The target is a DUF732 domain-containing protein from Mycobacteriaceae, its residues written without a prefix: MMVKKTWTAVLIASAAALTFATPAHADPDSDFARELHTYGIYGQKDFNAWIGKIACKRLDRGVDVTAQDSAKFVSDQLLRGSSTEQAYQFLGAAMNYYCPDKRVLLTQ

The starting binder is an antibody Fv, its heavy (H:) and light (L:) chains each numbered sequentially: VH: QVQLVQSGAEVKKPGASVKVSCKASGYTFTSYYIHWVRQAPGQGLEWMGYINPDSGFTKYNEKFKGKATMTSDTSASTAYMELSSLRSDDTAVYYCARSLYFLPYFDYWGQGTTVTVSS VL: DIVMTQSPSTLSASVGDRVTITCKASQSVYSNLAWYQQKPGKAPKLLISDANTLQSGVPSRFSGSGSGTEFTLTISSLQPDDFATYFCQQHHFGLMTFGQGTKLEIK

Backbone model:
């Protein structure tokens, strides 16, 4: 009902403003891209997300066993001249968004 | 054993600057970031930024851009933080701490350096 | 910026108690959260990384849980050595922020 005012600010929840913050489920691909930008890793969002998901699948299937193996795969996908630091930052971020159970490999 | 040893306490007047050192030992200095974290008296922890000692790259919390300058000397395994244009609200304990560049949590900390700015 | 809010600000408890400290993030940090213990005059000590990974040398009575926006640190049976201030810390989007701290005091 329009009259339920509840909105303006109002009454369903809190201090009266009418925000509908959708809890925008920040889609993980967008969050991943934003984190990559903080490491100086740019490029097409969907391509980087696809590479990150592949890195997770390779770990899951045992194609890559160690974080070093996985970082090497990632390094081969990054732009020429990208650093080893950036490869590990990409991998750590990909694990965070797509396979968090694999992050323990980064301490090995 | 991993150790971060900071320079001693400093007393400064408003408008001065101070340079705090953080000497690392027991690990490969260039393989870890060095972060700086401040704690004002009776207050919580506030992340200031980091330096990558391998490349010299720095990242600052926006609050401290222009206030703090982070550098390192790899031959001395030492990180530095300089605070400029000191004010009384810069009075705090300043910690260095290390992290891996892909696991950003602080497993070893320096003992802290007290900087007191009194008018 | 992601704001980390701890509760309670101060907690009074007795030896042997089970205590829980909560940390809330203003937006999802996934599992990118660490817990630290700090005693007066000392540097913080890392207890837990990645929300629930107990650090080497930390007693097993400490545990962490949560993901997204809400996280807890639990001490299952409080010991005298555990009276300290506890901080959570997030590391999302290349930035790091701490919660304001929870002081755990003897009752």
């Amino acid at each position: 009902m329009m009259v339920k005012k509840t909105w303006t600010a109002v009454l369903i929840a809190s201090a009266a403003a009418l925000t509908f913050a959708t809890p925008a489920h920040a889609d993980p691909d967008s969050d991943f891209a934003r984190e990559l930008h903080t490491y100086g890793i740019y490029g097409q969002k969907d391509f980087n997300a696809w590479i990150g998901k592949i890195a997770c699948k390779r770990l899951d299937r045992g194609v890559d066993v160690t974080a070093q193996d996985s970082a090497k795969f990632v390094s081969d996908q990054l732009l020429r001249g990208s650093s080893t630091e950036q490869a590990y930052q990409f991998l750590g971020a990909a694990m965070n968004y797509y396979c968090p159970d694999k992050r323990v490999l980064l301490t090995q | 054993q991993v150790q971060l040893v900071q320079s001693g306490a400093e007393v400064k007047k408003p408008g001065a600057s101070v340079k705090v050192s953080c000497k690392a030992s027991g690990y490969t200095f260039t393989s870890y970031y060095i972060h700086w974290v401040r704690q004002a008296p009776g207050q919580g922890l506030e992340w200031m930024g980091y330096i990558n000692p391998d490349s010299g790259f720095t990242k600052y919390n926006e609050k401290f851009k222009g206030k703090a300058t982070m550098t390192s000397d790899t031959s001395a395994s030492t990180a530095y933080m300089e605070l400029s244009s000191l004010r009384s609200d810069d009075t705090a304990v300043y910690y260095c701490a290390r992290s891996l560049y892909f696991l950003p949590y602080f497993d070893y900390w320096g003992q802290g350096t007290t900087v007191t700015v009194s008018s | 910026d992601i704001v980390m809010t701890q509760s309670p600000s101060t907690l009074s408890a007795s030896v042997g108690d089970r205590v829980t400290i909560t940390c809330k993030a203003s937006q999802s940090v996934y599992s990118n959260l660490a817990w630290y213990q700090q005693k007066p005059g000392k540097a913080p000590k890392l207890l837990i990384s990645d929300a629930n990974t107990l650090q080497s040398g930390v007693p097993s009575r400490f545990s962490g849980s949560g993901s997204g926006t809400e996280f807890t640190l639990t001490i299952s049976s409080l010991q005298p050595d555990d009276f300290a201030t506890y901080f959570c810390q997030q590391h999302h989007f290349g930035l790091m922020t701490f919660g304001q701290g929870t002081k755990l005091e003897i009752k």

All structures and binding effects here are computed predictions, not measurements.

Q: In round one, is H:Y101H bad news for predicted binding?

A: Yes, the prediction is very bad news. H:Y101, in CDR-H3, rests against E85 on a target helix, while the histidine variant finds no reliable pose. Its smaller, more polar ring may cover that surface poorly. The starting design remains the parent, our best so far.

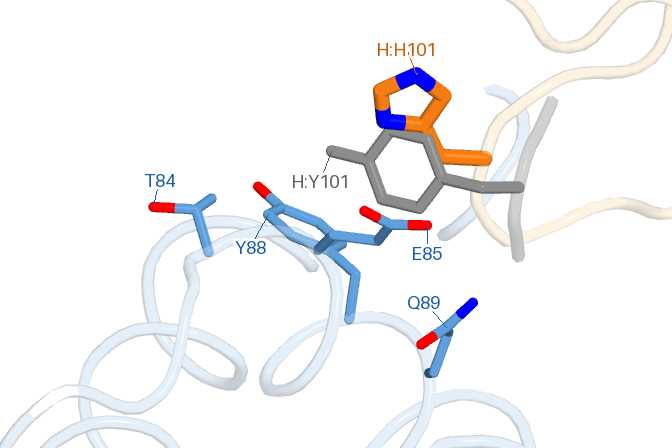
H:Y101H laid onto the parent's pose near E85, Y88 and Q89, with the old side chain gray, the new one orange and target residues blue. Only one of the repeated predictions is pictured each time, with dashes for its possible hydrogen bonds; the discussion ignores those that don't recur across predictions.

Q: What's the computed binding verdict on L:F93E?

A: Unfavorable, with much weaker binding predicted. L:F93, in CDR-L3, lies across D31, R34 and E35, but glutamate leaves the binder's placement uncertain. Repulsion from D31 and E35 could outweigh any attraction to R34.

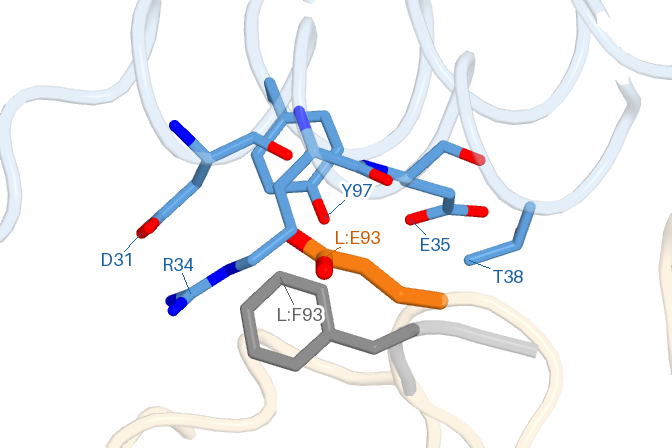
L:F93E laid onto the parent's pose near D31, R34 and E35.

Q: Could L:Y30T give the binder a tighter modelled hold?

A: No, a far looser hold is predicted. L:Y30, in CDR-L1, hydrogen-bonds to D31 and leans on D31 and Y97. Threonine yields no convincing complex; it keeps a hydroxyl but probably lacks the reach to span these residues.

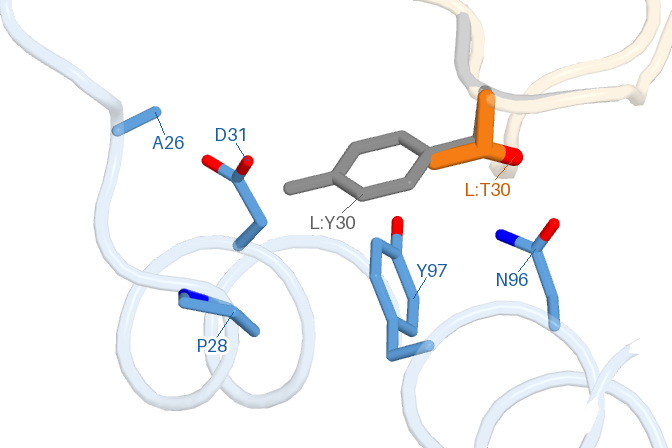
L:Y30T laid onto the parent's pose near P28, D31 and Y97.

Q: Is H:Y101R expected to gain or lose affinity?

A: It is expected to lose a great deal. Arginine could in principle pair with E85, which the tyrosine touches, yet no dependable pose emerges. An opposite charge is apparently no substitute for the ring.

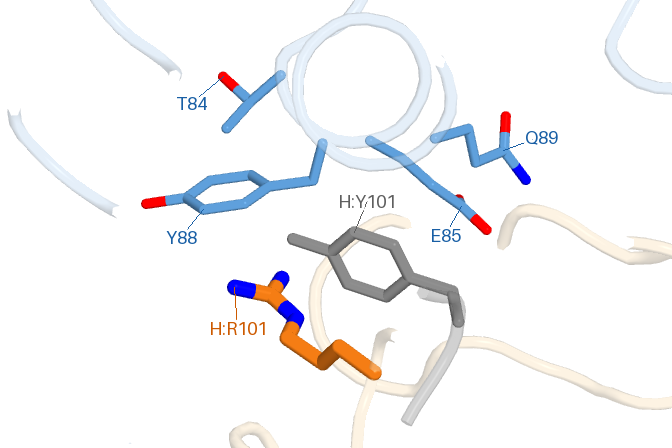
H:Y101R beside target E85, Y88 and Q89.

Q: Does L:H91W impair predicted binding?

A: No, it improves predicted binding. The CDR-L3 histidine only grazes R103, whereas tryptophan settles against the helical residues E35 and Y39. Its larger ring plausibly fills space that histidine leaves open. This variant becomes the parent.

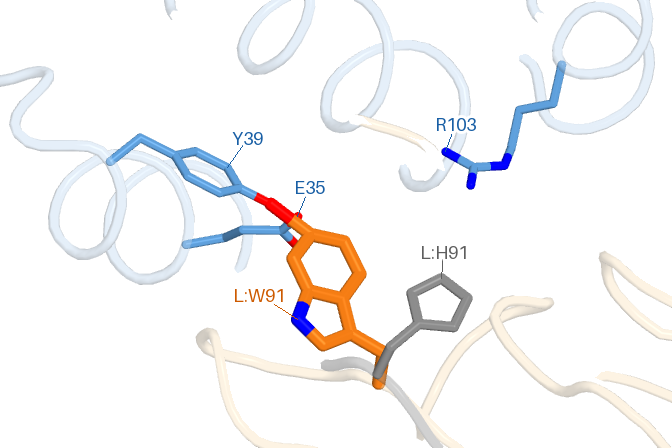
L:H91W with target E35, Y39 and R103.

Q: Does L:S31L strengthen modelled binding?

A: No, modelled binding gets weaker. The CDR-L1 serine brushes N96 and P100. Leucine makes fuller contact with P100, but L:W91 loses its contact with Y39, suggesting that added bulk here disturbs the fit elsewhere. Serine stays.

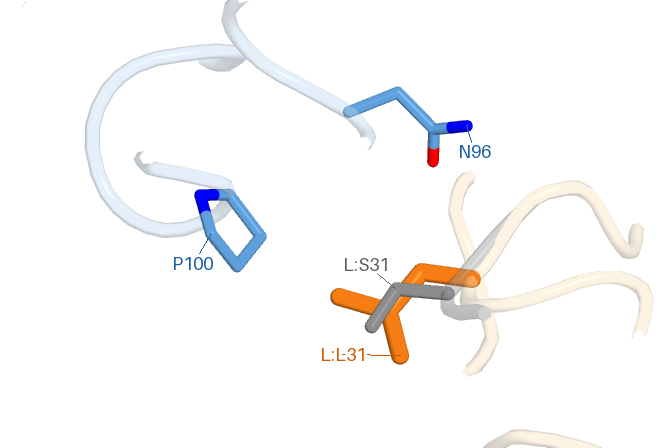
L:S31L beside target N96 and P100.

Q: May I ask whether H:Y33F is bad news for computed binding?

A: Yes, computed binding falls sharply. H:Y33, in CDR-H1, hydrogen-bonds to E85 and Q89 and presses against E85. Phenylalanine lacks only the hydroxyl, yet gives no trustworthy pose, so those hydrogen bonds appear central.

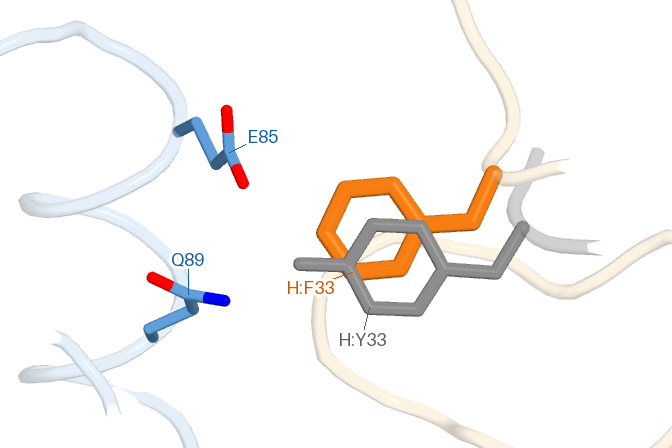
H:Y33F beside target E85 and Q89.

Q: What's the predicted verdict on H:Y101L?

A: Unfavorable, with far weaker binding expected. In this parent, the tyrosine sits against E85 and Q89, and its backbone hydrogen-bonds to Q89. With leucine the docking becomes uncertain. A branched hydrophobic chain seems unable to replace the flat, hydroxyl-tipped ring.

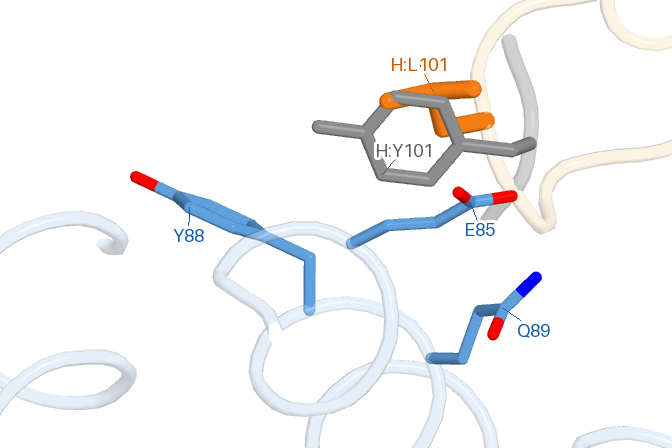
H:Y101L laid onto the parent's pose near E85, Y88 and Q89.

Q: Could L:Y30W tighten the computed hold on the target?

A: No, the computed hold is much looser. Tyrosine nestles among P28, D31 and Y97 and hydrogen-bonds to D31; the tryptophan variant cannot be placed reliably. Extra bulk or the missing hydroxyl may be responsible, and aromatic character alone looks insufficient.

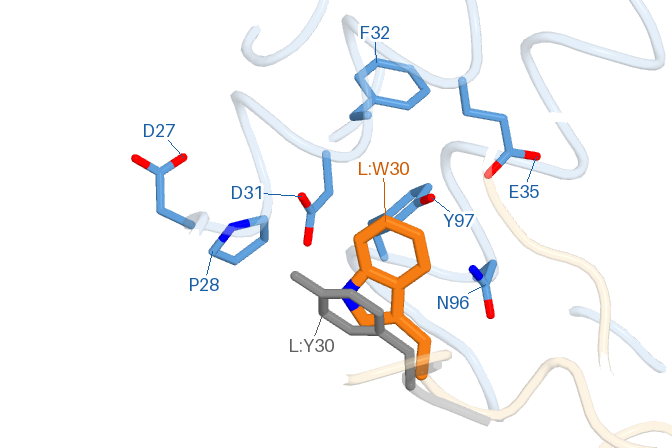
L:Y30W laid onto the parent's pose near P28, D31 and Y97.

Q: Should we expect L:Y30K to gain or lose affinity?

A: We should expect a large loss. Lysine offers a charge complementary to D31 but removes the ring that meets P28, D31 and Y97, and no clear binding mode results. Shape seems to matter more than charge here.

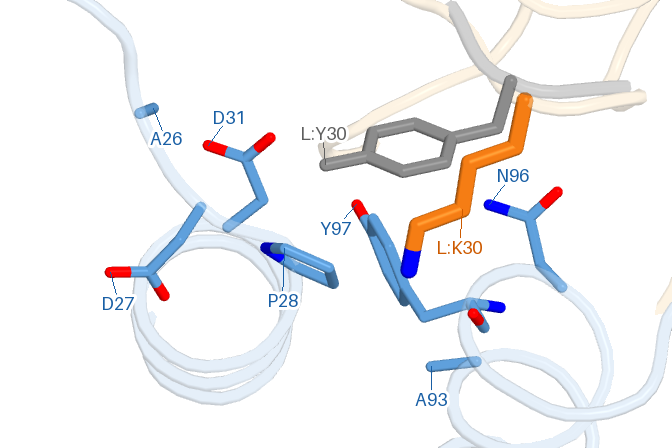
L:Y30K laid onto the parent's pose near D27, P28, D31 and Y97.

Q: Does L:H92M impair modelled binding?

A: No, modelled binding improves. This CDR-L3 histidine both touches and hydrogen-bonds to Y97. Methionine keeps only the packing, and L:W91 loses contact with Y39, so the contacts alone don't explain the gain. Perhaps a flexible, nonpolar chain suits the Y97 ring better. L:H92M joins L:H91W in the parent.

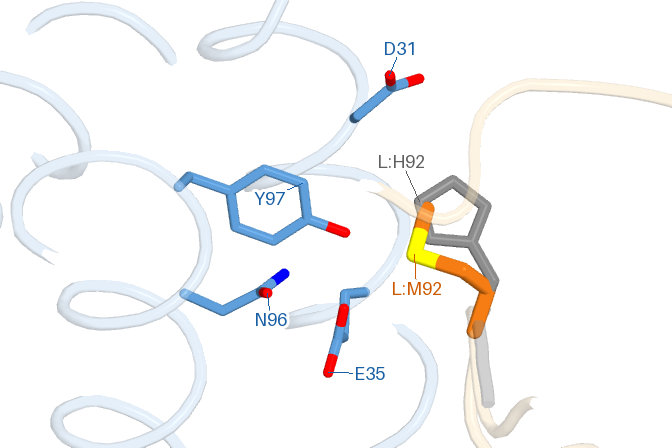
L:H92M beside target N96 and Y97.

Q: Does L:F93K strengthen predicted binding?

A: No, predicted binding gets much weaker. Phenylalanine's contact with D31, R34 and E35 gives way to an unresolved pose. Lysine fails as glutamate does, suggesting that this charged patch favors a broad packing face over either charge.

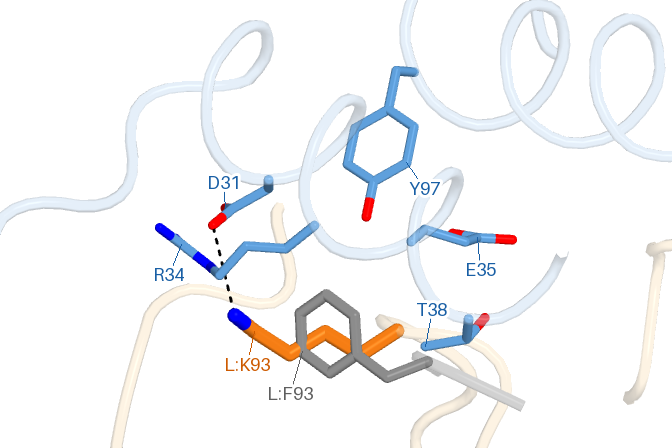
L:F93K beside target D31, R34 and E35.

Q: Is H:P104N bad news for modelled binding?

A: No, the prediction is good news. The CDR-H3 proline makes no consistent target contact, and asparagine merely skims Y39, which hardly explains the gain. Releasing proline's backbone constraint may let the loop settle better. The parent takes on H:P104N.

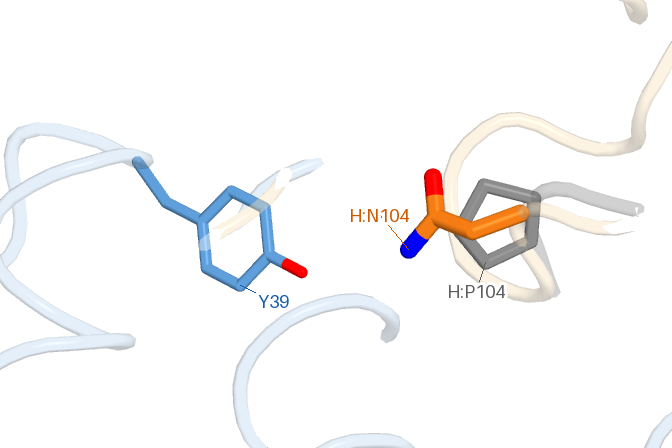
H:P104N beside target Y39.

Q: What's the computed verdict on L:W91H, which restores the starting residue?

A: Unfavorable, with much weaker binding predicted. By now tryptophan only grazes R103, as histidine does, so target contacts don't account for the difference. The larger ring may instead support the surrounding binder loops. Tryptophan stays.

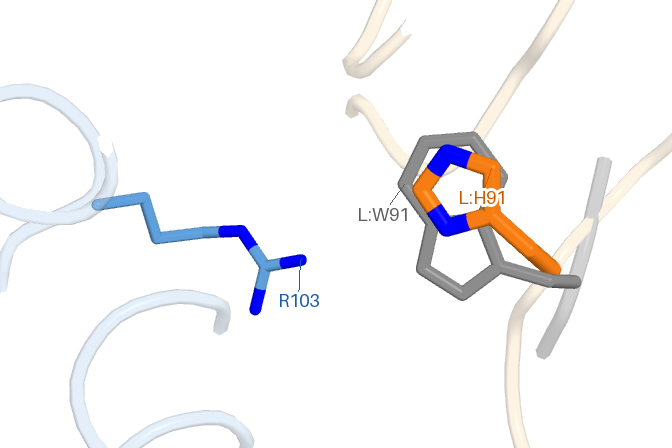
L:W91H beside target R103.

Q: Could L:F93T give a tighter predicted hold?

A: No, the predicted hold is far looser, and the complex is poorly defined. Threonine adds no charge, but is probably too small to cover D31, R34 and E35 as phenylalanine does.

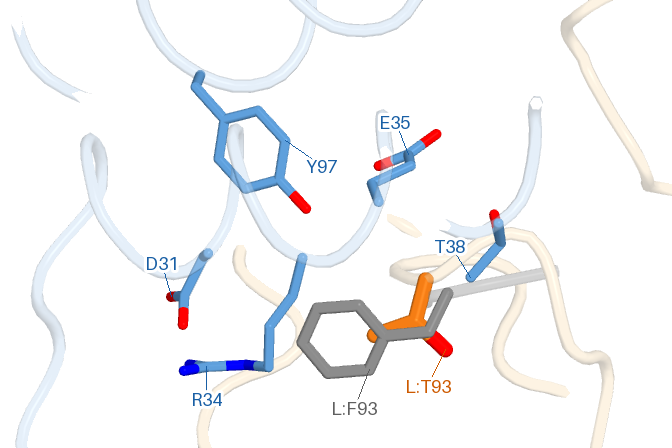
L:F93T beside target D31, R34 and E35.

Q: Is L:D50W predicted to gain or lose affinity?

A: It is predicted to lose affinity. L:D50, in CDR-L2, lies against R103 and forms a salt bridge with it. Tryptophan contacts N96 and R103 but cannot pair charges, and H:Y101 loses its packing with Q89. The added surface apparently fails to repay those losses.

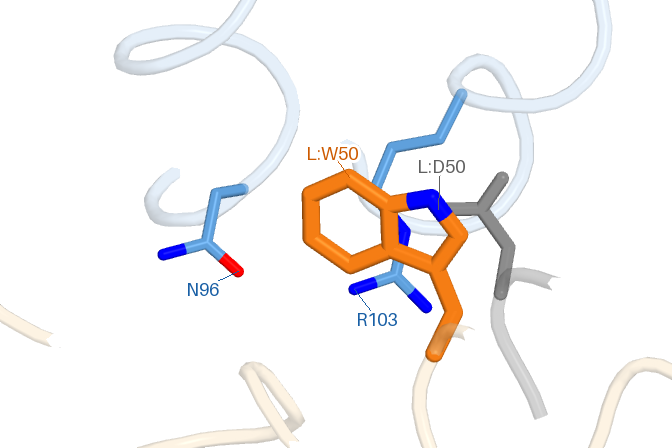
L:D50W beside target N96 and R103.

Q: Does L:D50Q impair computed binding?

A: Yes, computed binding is impaired. Glutamine still rests on R103, with a hydrogen bond replacing the salt bridge, while L:N32 loses its hydrogen bond to N96. Both neutral replacements fall short, which suggests that the negative charge matters.

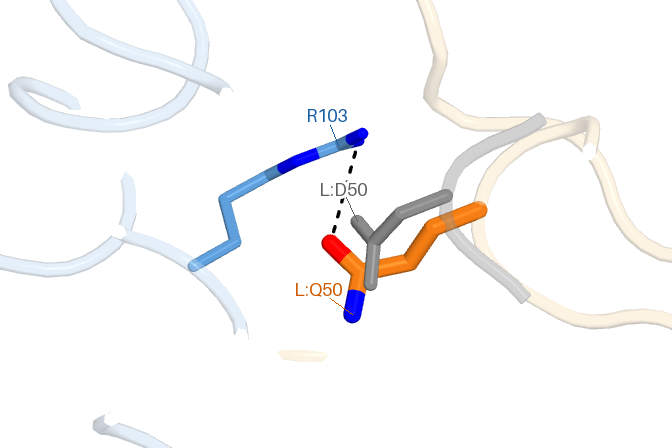
L:D50Q beside target R103.

Q: Does L:F93M strengthen predicted binding?

A: No, predicted binding gets far weaker. Methionine meets D31, R34 and E35 just as phenylalanine does, leaving the loss unexplained by contacts. Together with the other substitutions here, it points to a need for a rigid, flat ring.

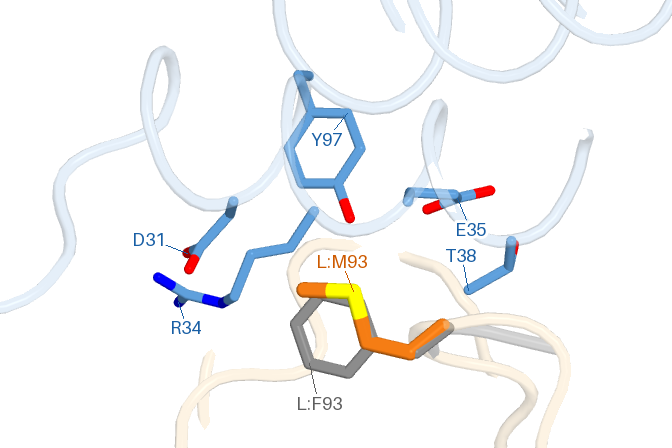
L:F93M beside target D31, R34 and E35.

The best design carries L:H91W, L:H92M and H:P104N, has a confidently modelled interface, and is predicted to bind far better than the start: VH: QVQLVQSGAEVKKPGASVKVSCKASGYTFTSYYIHWVRQAPGQGLEWMGYINPDSGFTKYNEKFKGKATMTSDTSASTAYMELSSLRSDDTAVYYCARSLYFLNYFDYWGQGTTVTVSS VL: DIVMTQSPSTLSASVGDRVTITCKASQSVYSNLAWYQQKPGKAPKLLISDANTLQSGVPSRFSGSGSGTEFTLTISSLQPDDFATYFCQQWMFGLMTFGQGTKLEIK

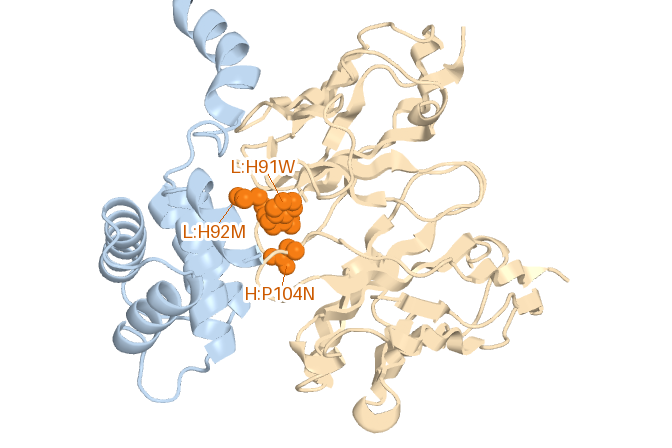
The whole final complex, with the target pale blue, the binder pale orange and side chains that differ from the start as orange spheres.

What does this target want from a binder? The predictions favor particular aromatic rings against its charged and polar helical surfaces. Around E85 and Q89, they favor H:Y33 for its hydrogen-bonding hydroxyl and H:Y101 for its packing. Around D31, they favor L:Y30, which also reaches P28 and Y97, and L:F93, which extends over R34 and E35. Opposite R103, they favor the acidic L:D50.

Other contacts go untested by mutation: H:N52 and L:N32 hydrogen-bond to E85 and N96 respectively, H:F102 lies against Y88, Q89 and L106, and H:L103 meets L106. The predicted gains come from a large aromatic at L:91, nonpolar methionine at L:92 against Y97, and asparagine in place of proline at H:104, some perhaps acting through loop shape.

The predictions argue against trading the contact rings for charged, smaller or more flexible side chains, even when a nearby target charge looks inviting. They also disfavor removing the H:Y33 hydroxyl, neutralizing L:D50, and adding bulk with tryptophan at L:30 or leucine at L:31.